# Fitting a helical minibinder to the charged face of CymR

A surface that mixes positive charges with exposed rings asks two things of a binder. It has to cover the greasy parts, and it has to do so without stranding charged groups that are comfortable in water. The bacterial HTH-type transcriptional regulator CymR offers such a site, where arginines and a lysine share a face with phenylalanine, tyrosine, histidine and proline.

The target sequence: MRLSRKSDYALRALVTLAEQPGRTISIRELAEVNDVPRRFLEHIMLEMKSKGIVRSIPGRIGGFELAMPPEQVTMGRIVRLFDEMLAPIPCVSGTHYEPCTQENRCRFRRVLLDIRNYTARRMEEASLATLIAMQPVAKKEVFGEYLEGAGI

The starting design, an 83-residue minibinder: GDDDDVERLRRRLTRDERDMFAIFALTAKEDLGMSPRELARLVLRYGLTIDQLQRVFMELDREVGDDYTEADLEAAMAAVAAQ

Modelled complex:
């Protein structure tokens, strides 16, 4: 279960736009500040434009801006646009369901369904407005004691 | 069949990486008239991962800009592959 590059880069650009409300930001600036290939980001931005998430302003001083209130653009919306599946296994995926011969007797499927539900809820709760208010994650929150094995 | 180079590359890539390659292939086609088969062949020849290919395009945009040539692309690929 891994966030796609498209979702990652889209979210970086959207957070940048949400942090500077009312500002039109060029594709070159969005790409530079977010460390994303400009032409790759162009394709991502155009897809979001086609969905009404951003709009483009033409001209030499043009660029992109949000077309929706930041409160209405969630991580869940972006992930559904660009990712195939974030469920841990296809038999609990609402978007990319694949049946499993063991569904009638699988005891651990409940655990995986709970994980899928938690993930979906957290991503839908994470609007751009919520995200810009969050603190960056400290390195120690990701890694345990330096000499121990890694967590999950 | 299909293009051997493209299919060999596709078998090595995750779905996310295939989506990334498709965008880079579209970029190379728009900028240079290069087919996806030609780009796949270069990626395989220089032994690039998709992350390295991304770095190639970022370096081209930064160092050369919008009017890069096929020679510029190959030079960047060789440089990234040598790291």
């Amino acid at each position: 279960m891994r966030l796609s590059r498209k979702s990652d880069y889209a979210l970086r650009a959207l957070v940048t736009l949400a942090e500077q409300p009312g500002r039109t930001i060029s594709i070159r600036e969005l790409a530079e500040v977010n460390d994303v290939p400009r032409r790759f980001l162009e394709h991502i931005m155009l897809e979001m434009k086609s969905k009404g998430i951003v709009r483009s302003i033409p001209g030499r001083i043009g660029g992109f801006e949000l077309a929706m209130p930041p409160e209405q653009v969630t991580m869940g919306r972006i992930v559904r646009l660009f990712d195939e599946m974030l469920a841990p296994i296809p038999c609990v995926s609402g978007t990319h369901y694949e049946p499993c011969t063991q569904e009638n007797r699988c005891r651990f499927r409940r655990v995986l369904l709970d994980i899928r539900n938690y993930t979906a809820r957290r991503m839908e709760e994470a609007s751009l407005a919520t995200l810009i208010a969050m603190q960056p994650v400290a390195k120690k929150e990701v890694f345990g004691e330096y000499l121990e094995g890694a967590g999950i | 069949g299909d293009d051997d180079d493209v299919e060999r590359l596709r078998r090595r890539l995750t779905r996310d990486e295939r989506d990334m390659f498709a965008i880079f292939a579209l970029t190379a086609k728009e900028d240079l008239g290069m087919s996806p088969r030609e780009l796949a062949r270069l990626v395989l020849r220089y032994g690039l991962t998709i992350d390295q290919l991304q770095r190639v395009f970022m370096e081209l945009d930064r160092e050369v800009g919008d009017d890069y040539t096929e020679a510029d692309l190959e030079a960047a690929m060789a440089a990234v592959a040598a790291q």

The binder meets CymR mainly through its helices 2 and 4. Each variant makes one or two replacements in the template, meaning the best binder up to that point. All structures and outcomes here are computed predictions, with no experiment to confirm them.

## The facing sides of helices 2 and 4

What happens with isoleucine in place of Thr27, a helix 2 residue that rests against the target's Arg39? The variant scores above the starting design and becomes the template. Ile27 reaches the target's Phe40 and His43 as well as Arg39, and a larger nonpolar group probably covers those rings better. Elsewhere, binder Glu30 gains a hydrogen bond to target His43, while binder Asp61 trades its salt bridges for a hydrogen bond to the backbone of target Arg38.

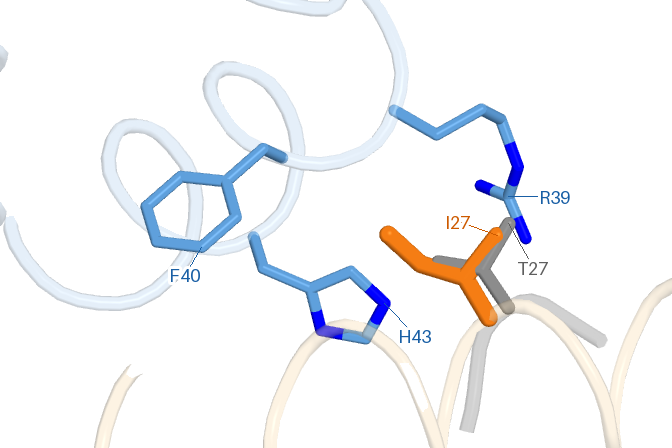
Isoleucine (orange) in place of Thr27 (gray), with the target's Arg39, Phe40 and His43 in blue. These views use one predicted model apiece and draw its polar contacts as dashes; the description keeps to bonds found in a majority of the models.

How does the binder fare with phenylalanine in place of Ile23 and aspartate in place of Met58? Ile23 sits among the target's Lys6, Phe40 and His43, while Met58, on helix 4, meets its Asp35 and Pro37. The pair is strongly disfavored by the calculation. No reliable binding arrangement emerges, so crowding by the ring and repulsion from target Asp35 are only guesses.

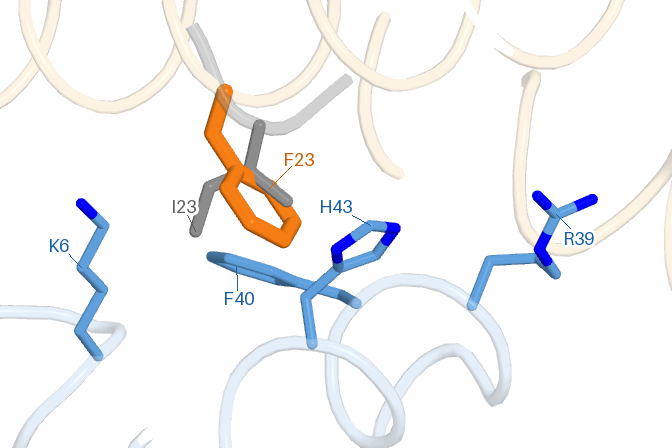
Phenylalanine in place of Ile23, with the target's Lys6, Arg39, Phe40 and His43.

What about arginine in place of Glu7 and phenylalanine in place of Gln54? Glu7, on helix 1, has no lasting target contact; Gln54, on helix 4, hydrogen-bonds to the target's Tyr9 and touches its Pro37. Predicted affinity is higher, and both replacements join the template. Phe54 gives up the hydrogen bond but lies against the target's Tyr9, Val36 and Pro37, a patch that plausibly suits a ring. Arg7 makes no lasting contact, though its contribution cannot be separated out.

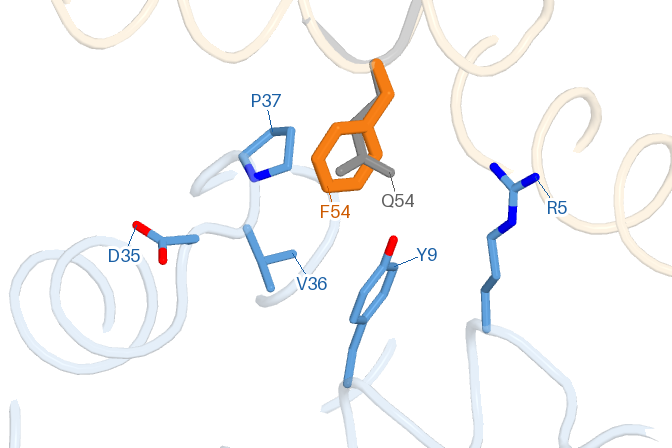
Phenylalanine in place of Gln54, near the target's Tyr9, Val36 and Pro37.

## Around the target's Arg38, Arg39 and Phe40

What follows from leucine in place of Met20 and isoleucine in place of Asp31? On helix 2, Met20 touches the target's Arg5 and Phe40, and Asp31 forms a salt bridge with its Arg39. This variant scores far below the template. Leu20 keeps those neighbors and adds target Lys6, but Ile31 only grazes Arg39. New salt bridges appear elsewhere, while the one between binder Arg15 and target Glu84 disappears. The lost charge pairs may matter more than the gained ones.

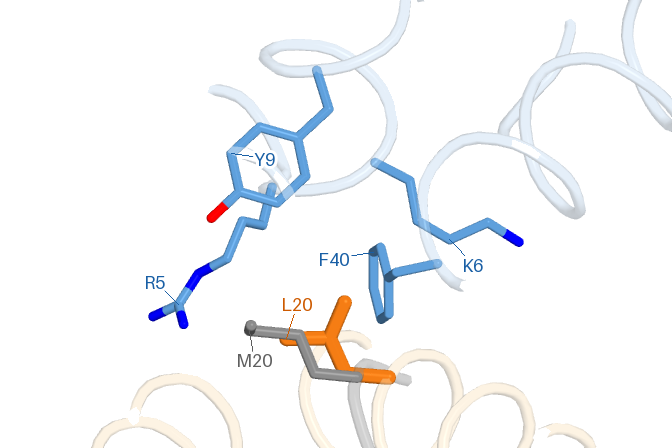
Leucine in place of Met20, with the target's Arg5, Lys6, Tyr9 and Phe40.

And if the only change is proline in place of Asp31, the partner of target Arg39? Predicted affinity is much lower. Pro31 hardly reaches the arginine and cannot balance its charge. Proline also lacks the backbone NH used in helical hydrogen bonds, so strain may add to the cost.

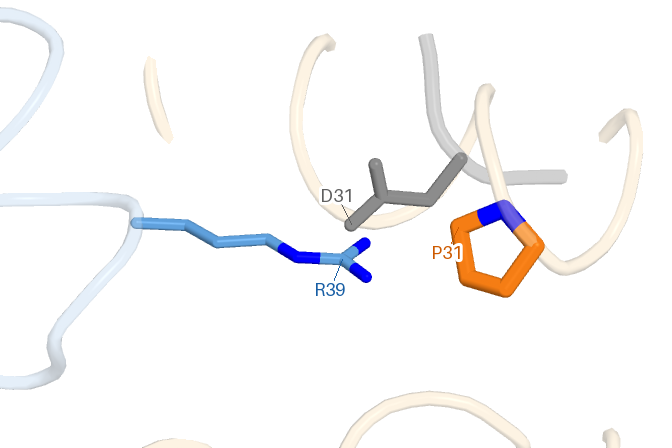
Proline in place of Asp31, with the target's Arg39.

How do glutamine in place of Glu17 and methionine in place of Ile27 compare with the template? Glu17, on helix 2, brushes the target's Arg5, and Ile27 lies against its Arg39 and Phe40. The variant underperforms in silico by a wide margin. Met27 keeps both neighbors, Gln17 has no lasting contact, and binder Asp61 loses its hydrogen bond to target Arg38. Either the missing charge or methionine's greater flexibility could be responsible.

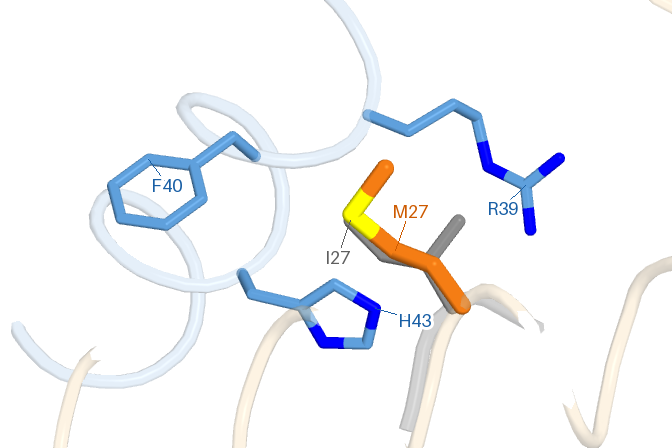
Methionine in place of Ile27, with the target's Arg39, Phe40 and His43.

What of glutamine in place of Ile27, together with phenylalanine in place of Asp61? Ile27 covers the target's Arg39 and Phe40, while Asp61, on helix 4, holds its Arg38 by both charge and backbone. The calculation strongly disfavors this variant and cannot place it reliably on the target. Both swaps look mismatched, putting a polar group by a ring and a ring by a charge.

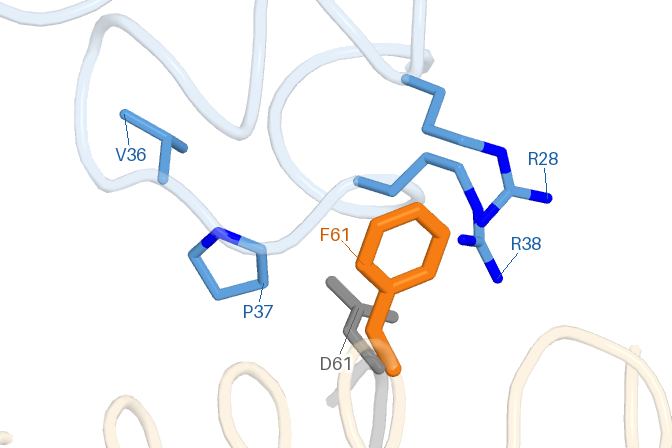
Phenylalanine in place of Asp61, laid onto the earlier design's pose, with the target's Arg28, Val36, Pro37 and Arg38.

Does length matter, with glutamate in place of Asp61, the acid paired with target Arg38? It does: the variant scores far below the template. Glu61 touches the target's Pro37 and Arg38 and hydrogen-bonds to the backbone of its Arg38 and Arg39, but forms no salt bridge. The extra carbon seems to carry the charge out of position.

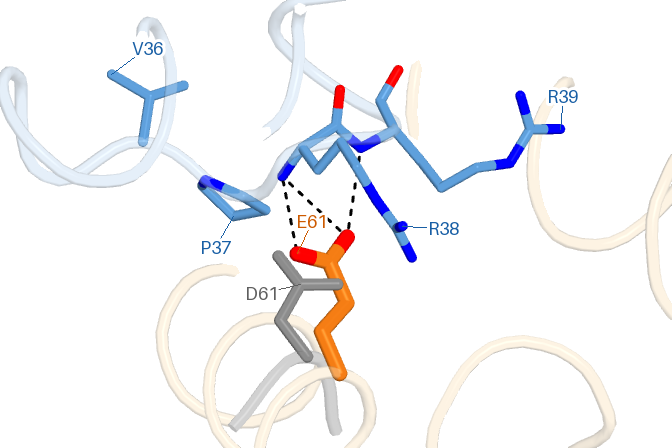
Glutamate in place of Asp61, with the target's Val36, Pro37, Arg38 and Arg39.

## Around the target's Arg5 and Glu84

What comes of tyrosine in place of Arg15 and glutamate in place of Asp51? Arg15, on helix 2, forms a salt bridge with the target's Glu84, and Asp51, on helix 4, forms one with its Arg5. Predicted affinity is far lower. Glu51 keeps its bridge, whereas Tyr15 meets Glu84 through a hydrogen bond. The lost charge pair is a likely cause, though the longer acid may contribute.

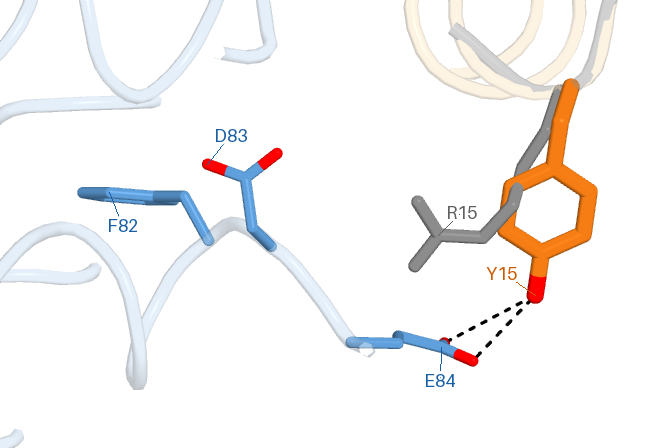
Tyrosine in place of Arg15, with the target's Phe82, Asp83 and Glu84.

How does helix 4 respond to aspartate in place of Ile50 and leucine in place of Phe57? Ile50 just reaches the target's Arg5, and Phe57 rests on its Pro37. The pair is heavily disfavored by the calculation. Leu57 still meets Pro37 and Asp50 gains a salt bridge to Arg5, but binder Asp16 loses contacts with the target's Ser4 and Arg5, including a backbone hydrogen bond. The new acid may compete for an arginine that already has partners.

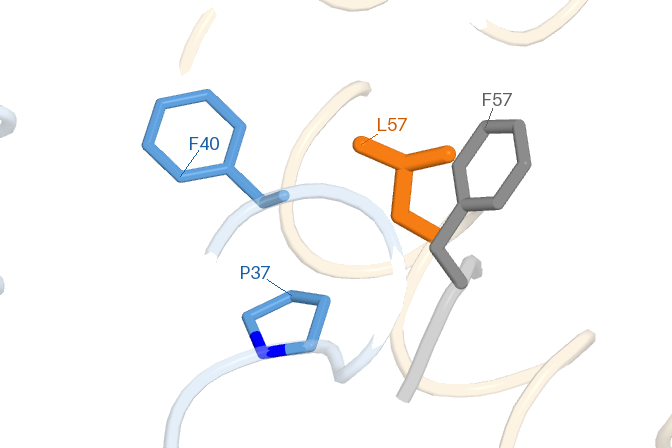
Leucine in place of Phe57, with the target's Pro37 and Phe40.

## The patches at the target's His43 and Val36

What is the effect of threonine in place of Ile23 and serine in place of Met58? Ile23 touches the target's Lys6, Phe40 and His43, and Met58 spans its Asp35, Val36 and Pro37. The variant scores below the template. Thr23 keeps its neighbors and hydrogen-bonds to Lys6, which also gains a salt bridge from binder Asp19. Ser58 only skims Pro37, and that lost coverage may outweigh the gains.

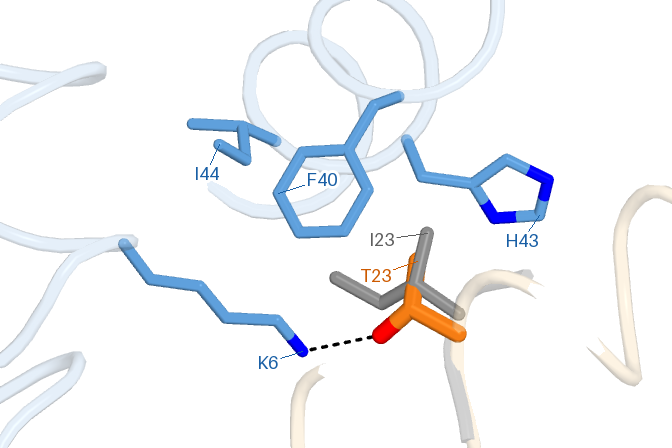
Threonine in place of Ile23, with the target's Lys6, Phe40, His43 and Ile44.

What about tyrosine in place of Ile50, at the fringe of target Arg5, and isoleucine in place of Met58, which lies along target Asp35 to Pro37? This pair greatly underperforms in silico. Tyr50 makes fuller contact with Arg5, but Ile58 retains only Pro37. A shorter, branched chain probably lacks methionine's reach.

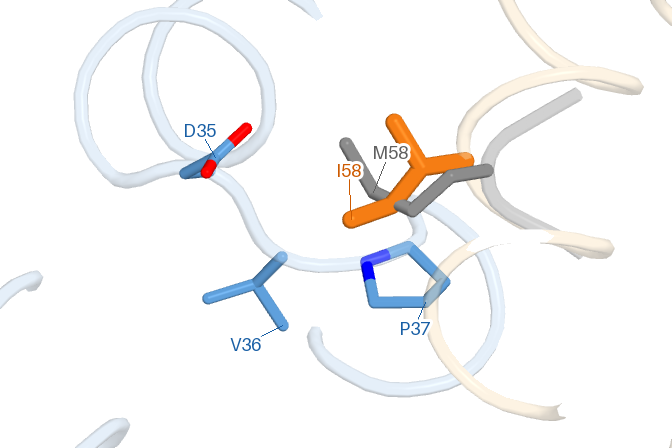
Isoleucine in place of Met58, with the target's Asp35, Val36 and Pro37.

What happens when two side chains shorten, with valine in place of Ile23 and aspartate in place of Glu30? Ile23 meets the target's Lys6, Phe40 and His43; Glu30 pairs with its Arg39 and hydrogen-bonds to His43. Predicted affinity is much lower. Val23 loses Lys6 and Asp30 loses both polar bonds, suggesting that each falls short of its partners.

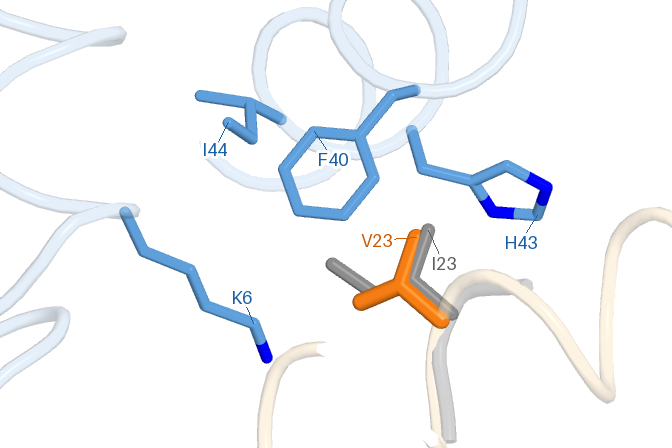
Valine in place of Ile23, with the target's Lys6, Phe40, His43 and Ile44.

How do leucine in place of Glu30 and leucine in place of Asp31 fare, where both acids pair with the target's Arg39? They score far below the template. Leu31 touches the arginine and Leu30 has no lasting contact, while binder Arg15 and Leu26 let go of target Glu84 and His43, respectively. Nonpolar contact appears to be a poor substitute for charge here.

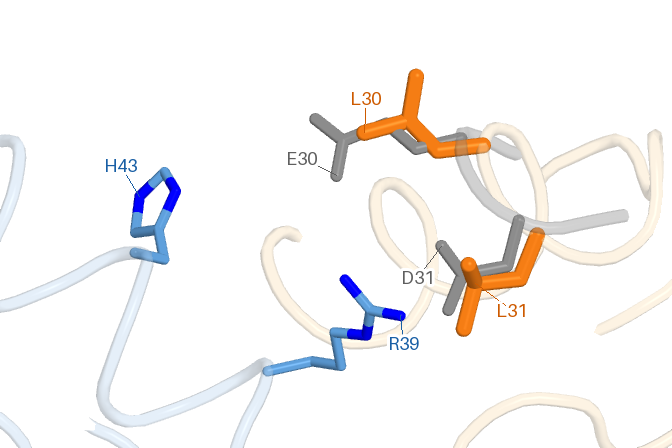
Leucines in place of Glu30 and Asp31, with the target's Arg39 and His43.

What does threonine in place of Ile23 do alongside glutamate in place of Lys29? Ile23 lies against the target's Lys6, Phe40 and His43, while Lys29, also on helix 2, has no regular target partner. The variant is favored by the calculation, and both replacements enter the template. Thr23 again keeps its neighbors and hydrogen-bonds to Lys6, and binder Asp19 again pairs with that lysine, now with Met58 intact. These bonds may explain the gain, although Glu29, without a lasting contact, could help by making the binder more negative.

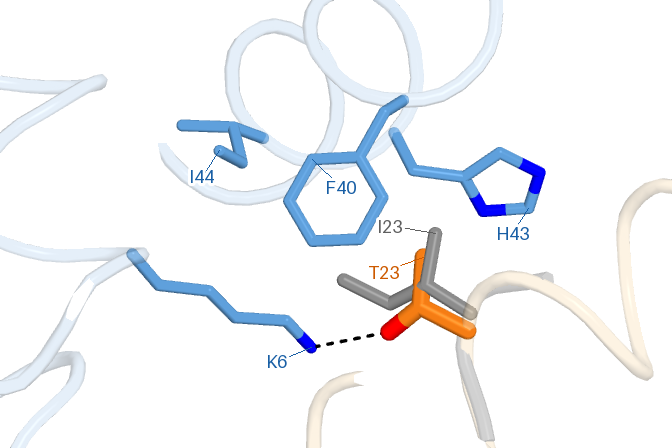
Threonine in place of Ile23, among the target's Lys6, Phe40, His43 and Ile44.

And lysine in place of Thr23, the hydrogen-bond partner of target Lys6? The variant underperforms sharply in silico. Lys23 still touches the target's Phe40 and His43 and finds a salt bridge with its Glu47, but sits close to Lys6, where like charges probably repel. Binder Arg15 also loses target Glu84.

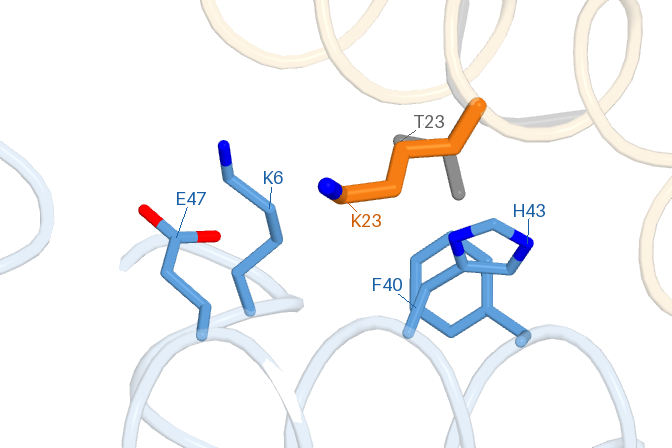
Lysine in place of Thr23, with the target's Lys6, Phe40, His43 and Glu47.

## The start of helix 2 and the face of helix 4

What follows from aspartate in place of Arg15 and tyrosine in place of Asp16? Arg15 pairs with the target's Glu84, while Asp16 touches its Ser4 and grips its Arg5 by backbone and charge. Predicted affinity is far lower. Tyr16 contacts the target's Arg2, Ser4 and Arg5, hydrogen-bonding to the last, but Asp15 finds no lasting partner. Losing both salt bridges is the likely cost.

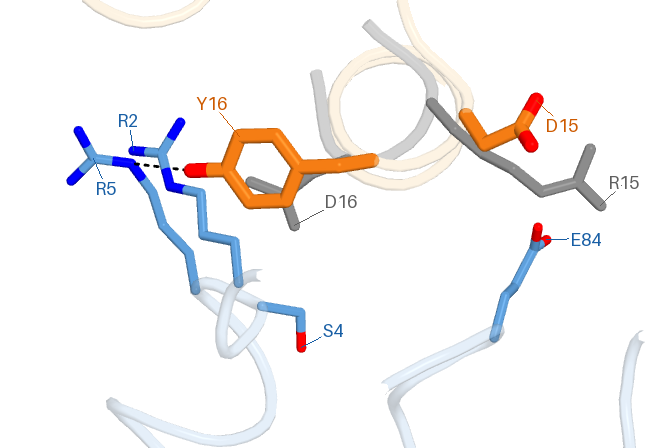
Tyrosine in place of Asp16 and aspartate in place of Arg15, with the target's Arg2, Ser4, Arg5 and Glu84.

What does threonine in place of Met58 do alone, at the position spanning the target's Asp35, Val36 and Pro37? It scores far below the template. Thr58 only grazes Pro37, and binder Asp16 loses its salt bridge to target Arg5. As with the other replacements here, the inference is that methionine's length matters.

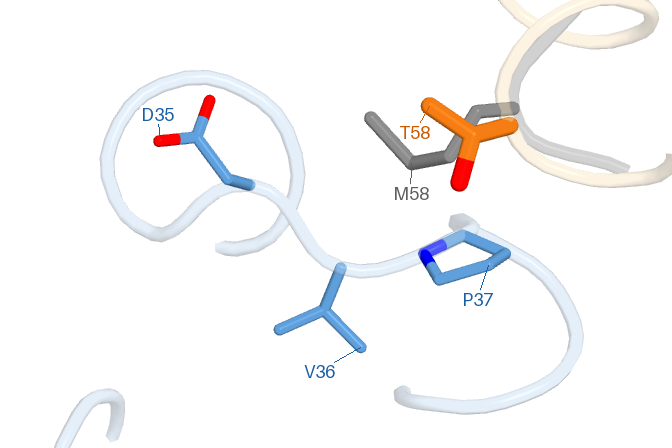
Threonine in place of Met58, with the target's Asp35, Val36 and Pro37.

## The whole interface

The best design carries arginine in place of Glu7, threonine in place of Ile23, isoleucine in place of Thr27, glutamate in place of Lys29 and phenylalanine in place of Gln54. It scores far above the starting design, and its interface is predicted with confidence.

Its sequence: GDDDDVRRLRRRLTRDERDMFATFALIAEEDLGMSPRELARLVLRYGLTIDQLFRVFMELDREVGDDYTEADLEAAMAAVAAQ

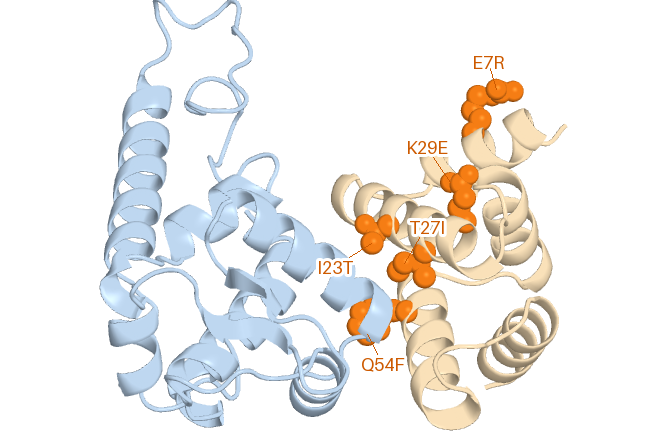
The final complex, with the target in pale blue, the binder in pale orange and the side chains that differ from the start as orange spheres.

The predictions favor a nonpolar center. On helix 2, Met20, Phe24 and Ile27 cover the target's Phe40, with isoleucine at 27 the only gain traced to a single replacement. Beside them, Thr23 touches the same ring while hydrogen-bonding to target Lys6. On helix 4, the aromatic Phe54 and Phe57 and the long Met58 together cover the target's Tyr9 and its loop from Asp35 to Pro37.

Around that center, the predictions favor complementary charges of fitting length. Binder Asp16, Glu17 and Asp51 meet target Arg5; binder Asp19 meets target Lys6; binder Glu30 and Asp31 meet target Arg39; and binder Asp61 and Asp66 meet target Arg38, with Asp66 also reaching target Arg28. The binder's Arg15 supplies a positive partner for target Glu84.

Single replacements are disfavored when they put lysine at binder position 23, proline at 31, threonine at 58 or even glutamate at 61. With less certainty, the paired variants also argue against removing the charges at 15, 16, 30 and 31. In these predictions, a new contact seldom makes up for a lost salt bridge.